This site on a CopG family transcriptional regulator from Gammaproteobacteria posed a mixed chemical problem: a binder had to cover partly nonpolar strands while also satisfying loops in which carboxylates sit among methionines and small polar residues.

Target sequence: MKRLKCLLSALLLASSMTTVAGEAAADKEMTVYRSPTCGCCGKWIAHVKHNHFAIKDIVSDDMQAVKQKFGVPSELSSCHTAIVDGYVIEGHVPAADIEKLLKTKPNVVGISAPGMPMGSPGMEMGGRQDDYTVVSFDKDGKAQVFSEHKAGQ

Starting antibody Fv: VH: EVQLVQSGAEVKKPGDSLKISCKGSGYNFNKYWIGWVRQKPGKGLEWMGIIEPRFLIIRYSPSSLGQVSISVDKSISTAYLQWSSLKASDTAMYYCARAKVVKKENGFTTYEDYWGQGTLVTVSS VL: QSVLTQPPSVSAAPGQKVTISCSGSNSYSGLNYASWYQQLPETAPKLLIYESTKRKSGIPDRFSGSKSGTSATLGITGLQTGDEADYYCGTIDGDDGTGVFGTGTKVTVL

Computed backbone of the complex, before any changes:
Amino acid sequence: MKRLKCLLSALLLASSMTTVAGEAAADKEMTVYRSPTCGCCGKWIAHVKHNHFAIKDIVSDDMQAVKQKFGVPSELSSCHTAIVDGYVIEGHVPAADIEKLLKTKPNVVGISAPGMPMGSPGMEMGGRQDDYTVVSFDKDGKAQVFSEHKAGQ
Amino acid sequence: EVQLVQSGAEVKKPGDSLKISCKGSGYNFNKYWIGWVRQKPGKGLEWMGIIEPRFLIIRYSPSSLGQVSISVDKSISTAYLQWSSLKASDTAMYYCARAKVVKKENGFTTYEDYWGQGTLVTVSS
Amino acid sequence: QSVLTQPPSVSAAPGQKVTISCSGSNSYSGLNYASWYQQLPETAPKLLIYESTKRKSGIPDRFSGSKSGTSATLGITGLQTGDEADYYCGTIDGDDGTGVFGTGTKVTVL
Repeated sequence: MKRLKCLLSALLLASSMTTVAGEAAADKEMTVYRSPTCGCCGKWIAHVKHNHFAIKDIVSDDMQAVKQKFGVPSELSSCHTAIVDGYVIEGHVPAADIEKLLKTKPNVVGISAPGMPMGSPGMEMGGRQDDYTVVSFDKDGKAQVFSEHKAGQ
Repeated sequence: EVQLVQSGAEVKKPGDSLKISCKGSGYNFNKYWIGWVRQKPGKGLEWMGIIEPRFLIIRYSPSSLGQVSISVDKSISTAYLQWSSLKASDTAMYYCARAKVVKKENGFTTYEDYWGQGTLVTVSS
Repeated sequence: QSVLTQPPSVSAAPGQKVTISCSGSNSYSGLNYASWYQQLPETAPKLLIYESTKRKSGIPDRFSGSKSGTSATLGITGLQTGDEADYYCGTIDGDDGTGVFGTGTKVTVL
């Protein structure tokens, strides 16, 4: 009875230690939807991979349907749509803003870098930068400033 | 009442930088988008890009992406179009226009309801 | 790139009707709406018609817009010498959400 309980306790501790180590080493999964013809998406995907996201890359023939399914307002749309931890990430959003979103867990559907702002991640066009805003949106499509990015940062 | 007043004509050389302006008045600047349209000599209208002033939503045509920069200064109700290095092929009339955005169930549409007088940019070698 | 094709020119005598077509070469854009612009010689464009059929305030009712499928039409009745101008349609490209203008139509009054 005592030797069997000790072996069971040791196995549970080993399982717990293995589980903790595996979870600490795993990157957070992000699913990215993009069209077959999205040329800029690859550079953004590289940016988020470098910032410890594991990417599941899905090519879709109908990005409009994807954006409608996930509640992306049309005026806030961009070239690709990503899902991480239940949040929508629309377009060339900096990894730092994604990390802020996942840390603060606001009551929103997601965040967007609408359009393709020059100087956003994957849009580094010969050093030229736009001022741009990452915008949060709720289930009713109501937008708010999430972060501001000024040229020269 | 609604007016868009653009900066004056420019004569430039290839390689010069340039920033032209479009000042809106007689309306709430933050409630409308501003578009930029180019017209090369003897040619039609060419859509270049658009900006929403509140959230800085910027869209470029494929031919304008990486070639020009669109920006606003909300404090003075002014939109800008900027080149870091002009080419002779940039010789054109440049219009700004106020864009009305109409949300639709499956997207949106826009139309340019008020236009600036135009800024003629001449780039000669 | 989407292209909106218009006839290069149309002409008619004063008092007659002209129509100007506007059609997309890659017509699967989800856009149901067109706009129409008049550009008189050496002037900025002016909005005539928005949302395919609506006339901007101050535009005479002899200007009209219609839509059928992926094609839009501007009609000008009671043609006047002051209508001699270039006319452009415009819409949003449904694929990339960017604006596009038609190739333009020169209206000549005979």

HC and LC mark the binder's heavy and light chains, each numbered sequentially. All structures and binding changes here were computed, and none was measured.

In the starting model, CDR-H2 supplied much of the interface. HC F55 lay against the target's strands, HC I57 against target P114 and HC I58 against target D130, while HC R59 hydrogen-bonded to the backbone of target E75 and S77. From CDR-H3, HC K103 formed a salt bridge with target E75. A script chose the substitutions, applying each set to the current lead, the best design up to that point.

## Step 1: CDR-H2 and CDR-L2

Given HC E52Y + LC T53N, the variant was expected to fall far short of the starting design, which was retained. Neither position touched the target steadily before or after, so the contacts do not explain the loss.

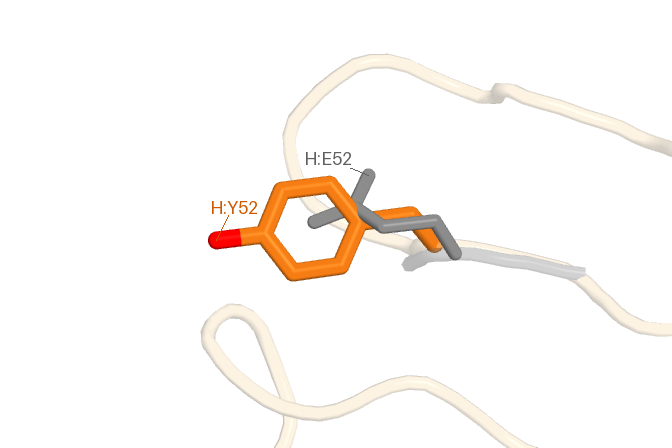
HC E52Y, with the old side chain gray and the new one orange; target residues, blue in close-ups, are too distant to appear here. The close-ups each come from a single predicted structure, whose polar contacts are dashed; the text follows the consensus of the predictions, so the two can differ.

## Step 2: HC position 58

With HC I58F in place, the binder was predicted to underperform the starting design badly, and was dropped. The isoleucine had rested against target D130, whereas the phenylalanine variant could not be placed reliably. A rigid, bulky ring probably suited this acidic loop poorly.

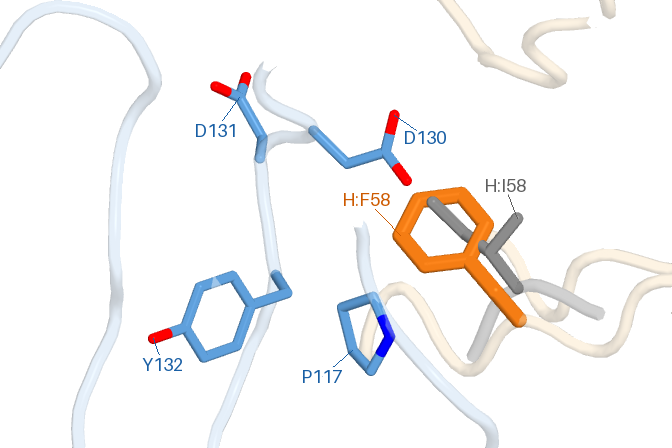
HC I58F beside target P117, D130, D131 and Y132.

## Step 3: HC positions 57 and 108

HC I57N + HC F108I ranked far below the starting design in predicted binding and was discarded. HC I57 had packed against target P114 and HC F108 against target S74; the variant's binding geometry was uncertain. Both substitutions reduced nonpolar surface, but their effects could not be separated.

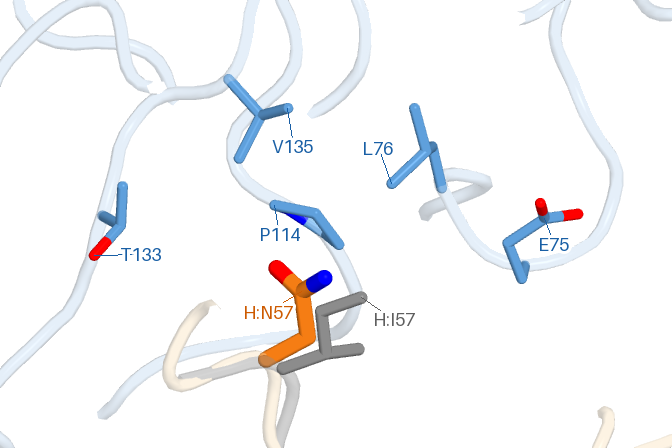
HC I57N, overlaid on the earlier design's pose, near target E75, L76, P114, T133 and V135.

## Step 4: HC position 58

Computationally, the binder carrying HC I58R bound more favorably than the starting design, and it became the current lead. Arginine kept the packing against target D130 and added a hydrogen bond to the backbone of target D131. Its flexible stem and cationic tip seemed to suit the acidic loop, even though HC R59 lost contact with target G115 and HC L65 with target M123.

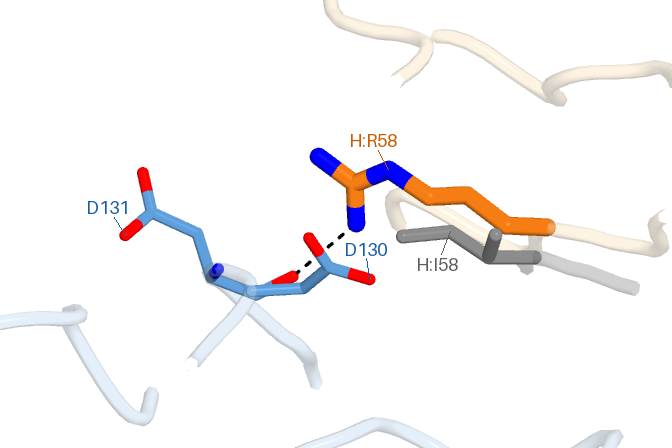
HC I58R beside target D130 and D131.

## Step 5: HC positions 55 and 56

The predicted outcome of HC F55N + HC L56I was a large loss of binding, so the current lead stood. HC F55 had covered target T133, V135, A143, Q144 and V145, its backbone bonding to T133, while HC L56 met target D131. No dependable pose emerged for the variant. A small amide probably could not replace the ring, although branching closer to the backbone at HC 56 may also have hurt.

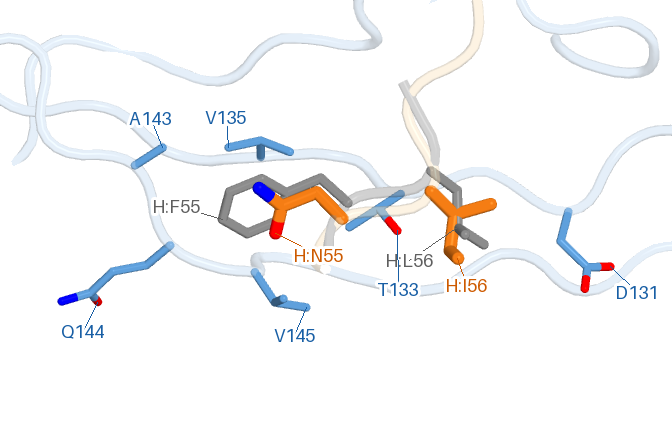
HC F55N + HC L56I, overlaid on the earlier design's pose, with target D131, T133, V135 and A143 to V145.

## Step 6: HC position 106

The HC N106G variant showed essentially unchanged predicted binding and was not carried forward. Asparagine had only grazed target Q68, and glycine brushed target Q64 and Q68, suggesting that this side chain contributed little.

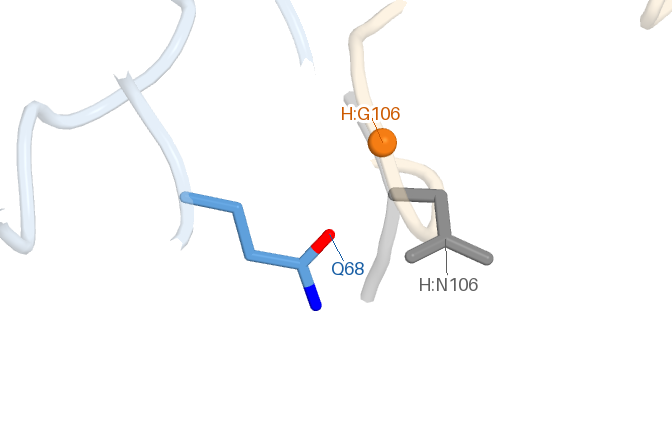
HC N106G near target Q68.

## Step 7: CDR-H2, CDR-H3 and CDR-L3

Given HC I57N + HC G107K + LC D95E, the variant was expected to bind far more weakly than the current lead, and was set aside. HC N57 stayed against target P114 and hydrogen-bonded to the backbone of target E75. HC K107 leaned on target Q64, where glycine had skimmed target S74, and LC E95 just reached target T37. Some packing was gained elsewhere, but LC G94 lost its backbone hydrogen bond to target Q64.

The contacts alone hardly explain so large a drop. HC I57N was also present in step 3, hinting at a cost for burying a polar group there, but it was never tested alone.

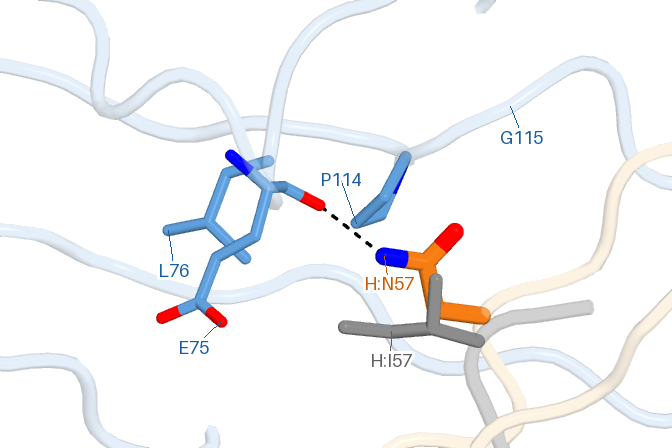
HC I57N among target E75, L76, P114 and G115.

## Step 8: HC positions 55 and 103

With HC F55H + HC K103D in place, the modelled binder greatly underperformed the current lead and was rejected. Its placement on the target was unresolved. Histidine offered the strands a smaller, more polar ring, and aspartate put a negative charge where lysine had paired with target E75. Either could account for the loss.

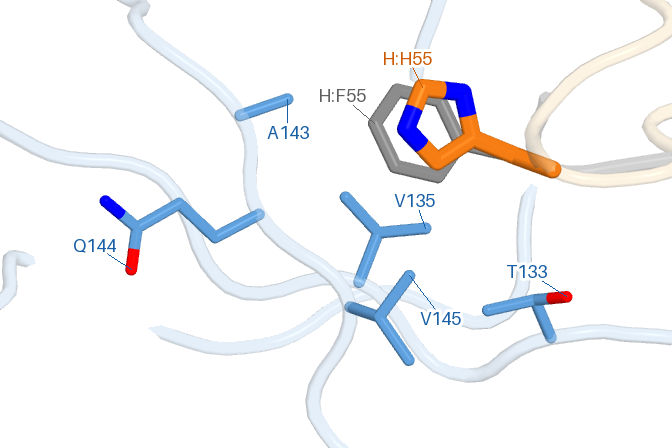
HC F55H, overlaid on the earlier design's pose, against target T133, V135 and A143 to V145.

## Step 9: HC positions 56 and 108

Against the current lead, HC L56F + HC F108T came out worse in computed binding and was not kept. HC F56 met target D131 much as leucine had. HC T108 hydrogen-bonded to target S74 but gave up the ring's packing against target S74 and E75. That may have been a poor exchange, though extra bulk at HC 56 could also be responsible.

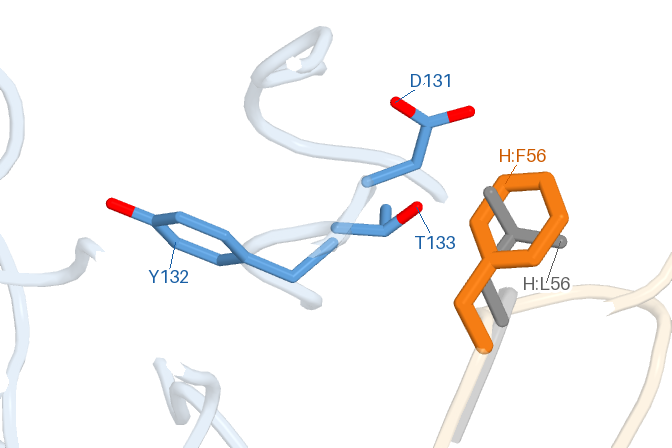
HC L56F beside target D131, Y132 and T133.

## Step 10: LC position 98

Computationally, the binder carrying LC T98L bound comparably to the current lead, which stayed in place. Neither residue made lasting contact with the target. The backbone hydrogen bond from LC G94 to target Q64 disappeared at no evident cost, so its loss alone probably did not explain step 7.

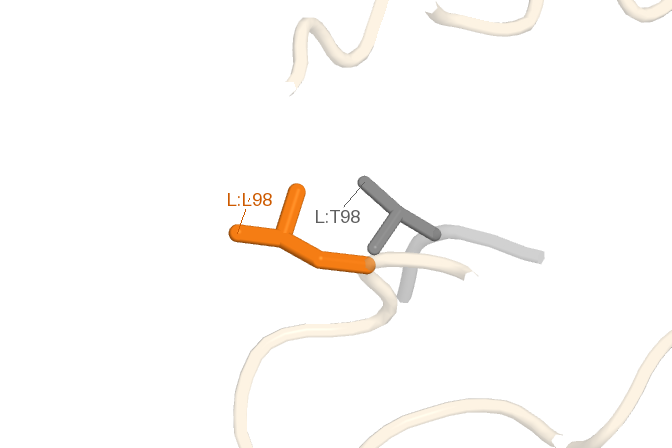
LC T98L, with no target residue near enough to be drawn.

## Step 11: CDR-H2, CDR-H3 and CDR-L3

The outcome of HC R58P + HC N106G + LC G94V was a steep loss of predicted binding, and the set was dropped. HC R58 had engaged target D130 and D131, and LC G94 target Q64, but the variant gave no trustworthy pose. Since HC N106G had been neutral alone, suspicion fell on the others, particularly proline, which removes the charge and backbone NH and constrains the loop.

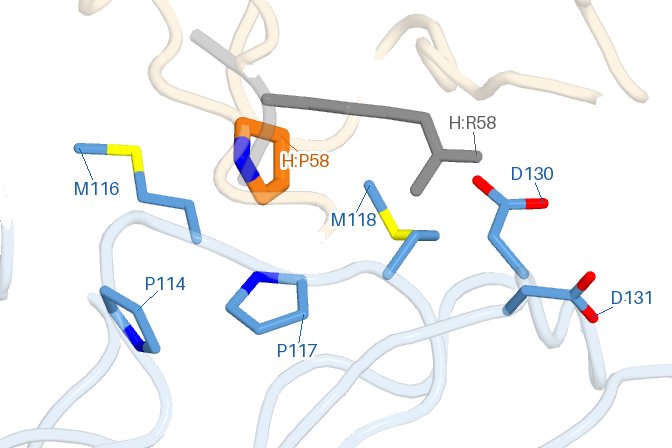
HC R58P near target P114, M116, P117, M118, D130 and D131.

## Step 12: HC positions 58, 103 and 106

The HC R58N + HC K103Y + HC N106Y variant showed sharply reduced binding in the model, leaving the current lead unchanged. It could not be positioned with confidence. Removing the positive charges facing target D130 and E75 plausibly weakened the match to both loops, and a large ring near target Q68 may have added to the cost.

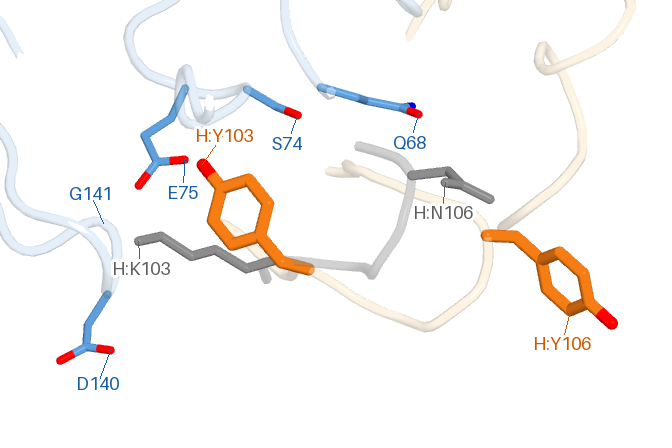
HC K103Y + HC N106Y, overlaid on the earlier design's pose, with target Q68, S74, E75, D140 and G141.

## Step 13: CDR-H3 and CDR-L3

Given HC V101S + HC N106G + LC G94V, the variant was expected to surpass the current lead, and it took over. HC V101 had made no steady contact, whereas serine hydrogen-bonded to target E75, which lost its salt bridge to HC K103. HC G106 remained peripheral, and LC V94 preserved the backbone bond to target Q64.

A small hydroxyl donor suits a carboxylate, making serine a plausible but unproven source of the gain. The other two substitutions were tolerated here, which further implicated proline in step 11.

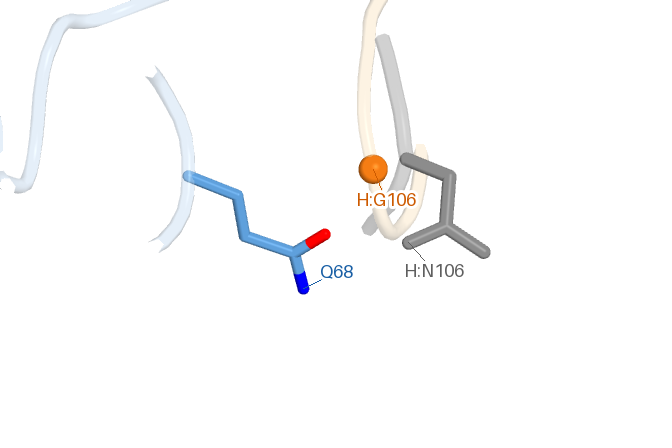
HC N106G beside target Q68.

## Step 14: HC positions 58 and 103

With HC R58I + HC K103T in place, the binder was predicted to trail the current lead by a wide margin, and was discarded. No reliable pose was found. Isoleucine could not reproduce arginine's side-chain bond to the backbone of target D131. HC K103 by then only grazed target E75, but its charge may still have mattered at a distance.

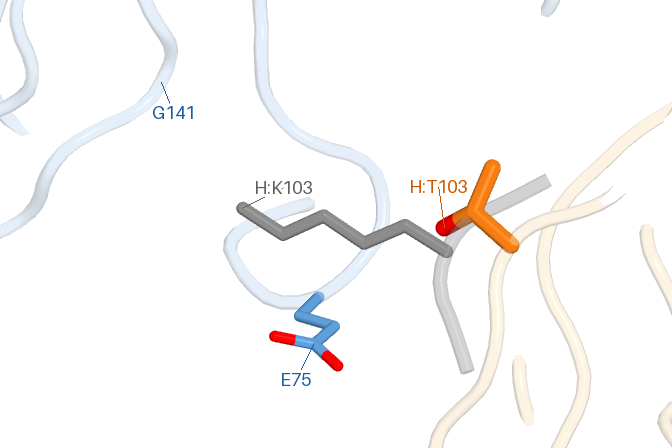
HC K103T, overlaid on the earlier design's pose, near target E75 and G141.

## Step 15: CDR-H1 and CDR-L3

HC W33Y + LC D95N ranked above the current lead in predicted binding and replaced it. Tryptophan had simply rested against target E75, whereas tyrosine hydrogen-bonded to it. LC N95 gave up the aspartate's faint contact with target Q64. Elsewhere, HC R58 gained a backbone-to-backbone hydrogen bond with target M116, HC Y60 packed against that methionine, and HC R59 regained target G115.

The phenolic donor, the removal of a negative charge and the resettled CDR-H2 could each have helped; neither substitution was tested separately.

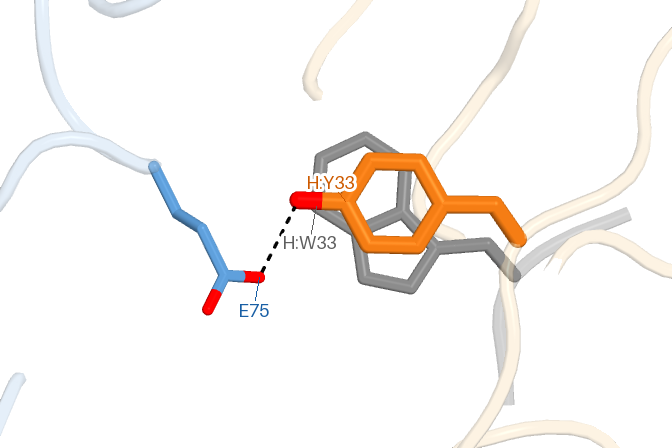
HC W33Y beside target E75.

## Step 16: HC position 58

Computationally, the binder carrying HC R58I bound less favorably than the current lead, so arginine stayed. Isoleucine kept the backbone bond with target M116 and the packing against target D130, but lost the salt bridge to D130 and the bond to the backbone of target D131. Neighboring contacts shifted, including a new hydrogen bond from HC Y60 to target D130, without making up the difference. Together with step 4, this pointed to arginine's charged tip as its advantage.

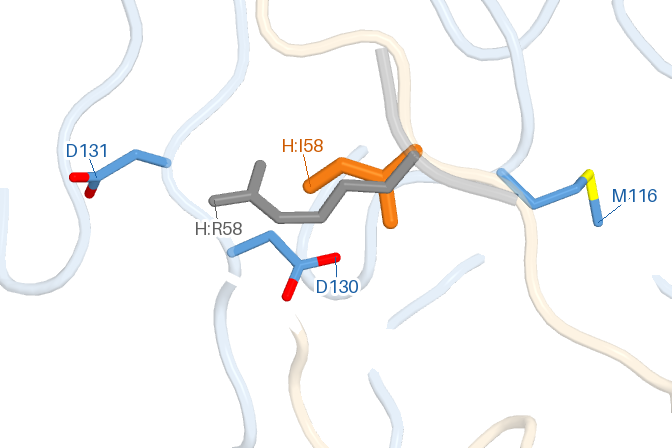
HC R58I with target M116, D130 and D131.

## What the predictions favored

The best design came from step 15 and carried HC W33Y + HC I58R + HC V101S + HC N106G + LC G94V + LC D95N. It was predicted to bind far better than the start, with a confidently modelled interface.

Final sequence: VH: EVQLVQSGAEVKKPGDSLKISCKGSGYNFNKYYIGWVRQKPGKGLEWMGIIEPRFLIRRYSPSSLGQVSISVDKSISTAYLQWSSLKASDTAMYYCARAKSVKKEGGFTTYEDYWGQGTLVTVSS VL: QSVLTQPPSVSAAPGQKVTISCSGSNSYSGLNYASWYQQLPETAPKLLIYESTKRKSGIPDRFSGSKSGTSATLGITGLQTGDEADYYCGTIDVNDGTGVFGTGTKVTVL

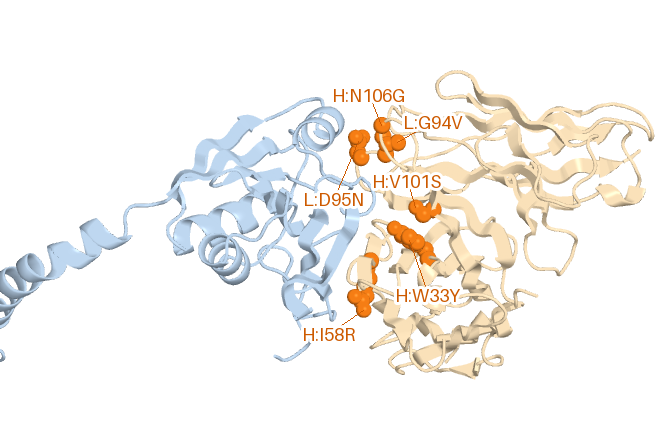
The final complex, with the target pale blue, the binder pale orange and side chains that differ from the start as orange spheres.

The predictions favored an interface carried by CDR-H2. The firmest preference was for arginine at HC 58, facing target D130 and D131: it beat isoleucine in two backgrounds, and phenylalanine fared far worse than isoleucine. Combined substitutions also suggested keeping a nonpolar ring at HC 55 over the strands and an aliphatic side chain at HC 57 against target P114. HC R59 bonded to the target backbone, and framework HC Y60 and HC L65 covered target methionines, but these were never varied.

Around target S74 and E75, the favored design offered hydroxyl donors at HC 33 and HC 101, an aromatic ring at HC 108 and a nearby lysine at HC 103, all on evidence from grouped substitutions. HC 106 and LC 98 tolerated the single changes tried. The predictions argued against proline or phenylalanine at HC 58, polar replacements at HC 55 and HC 57, and removing or reversing positive charge opposite the target's acidic loops.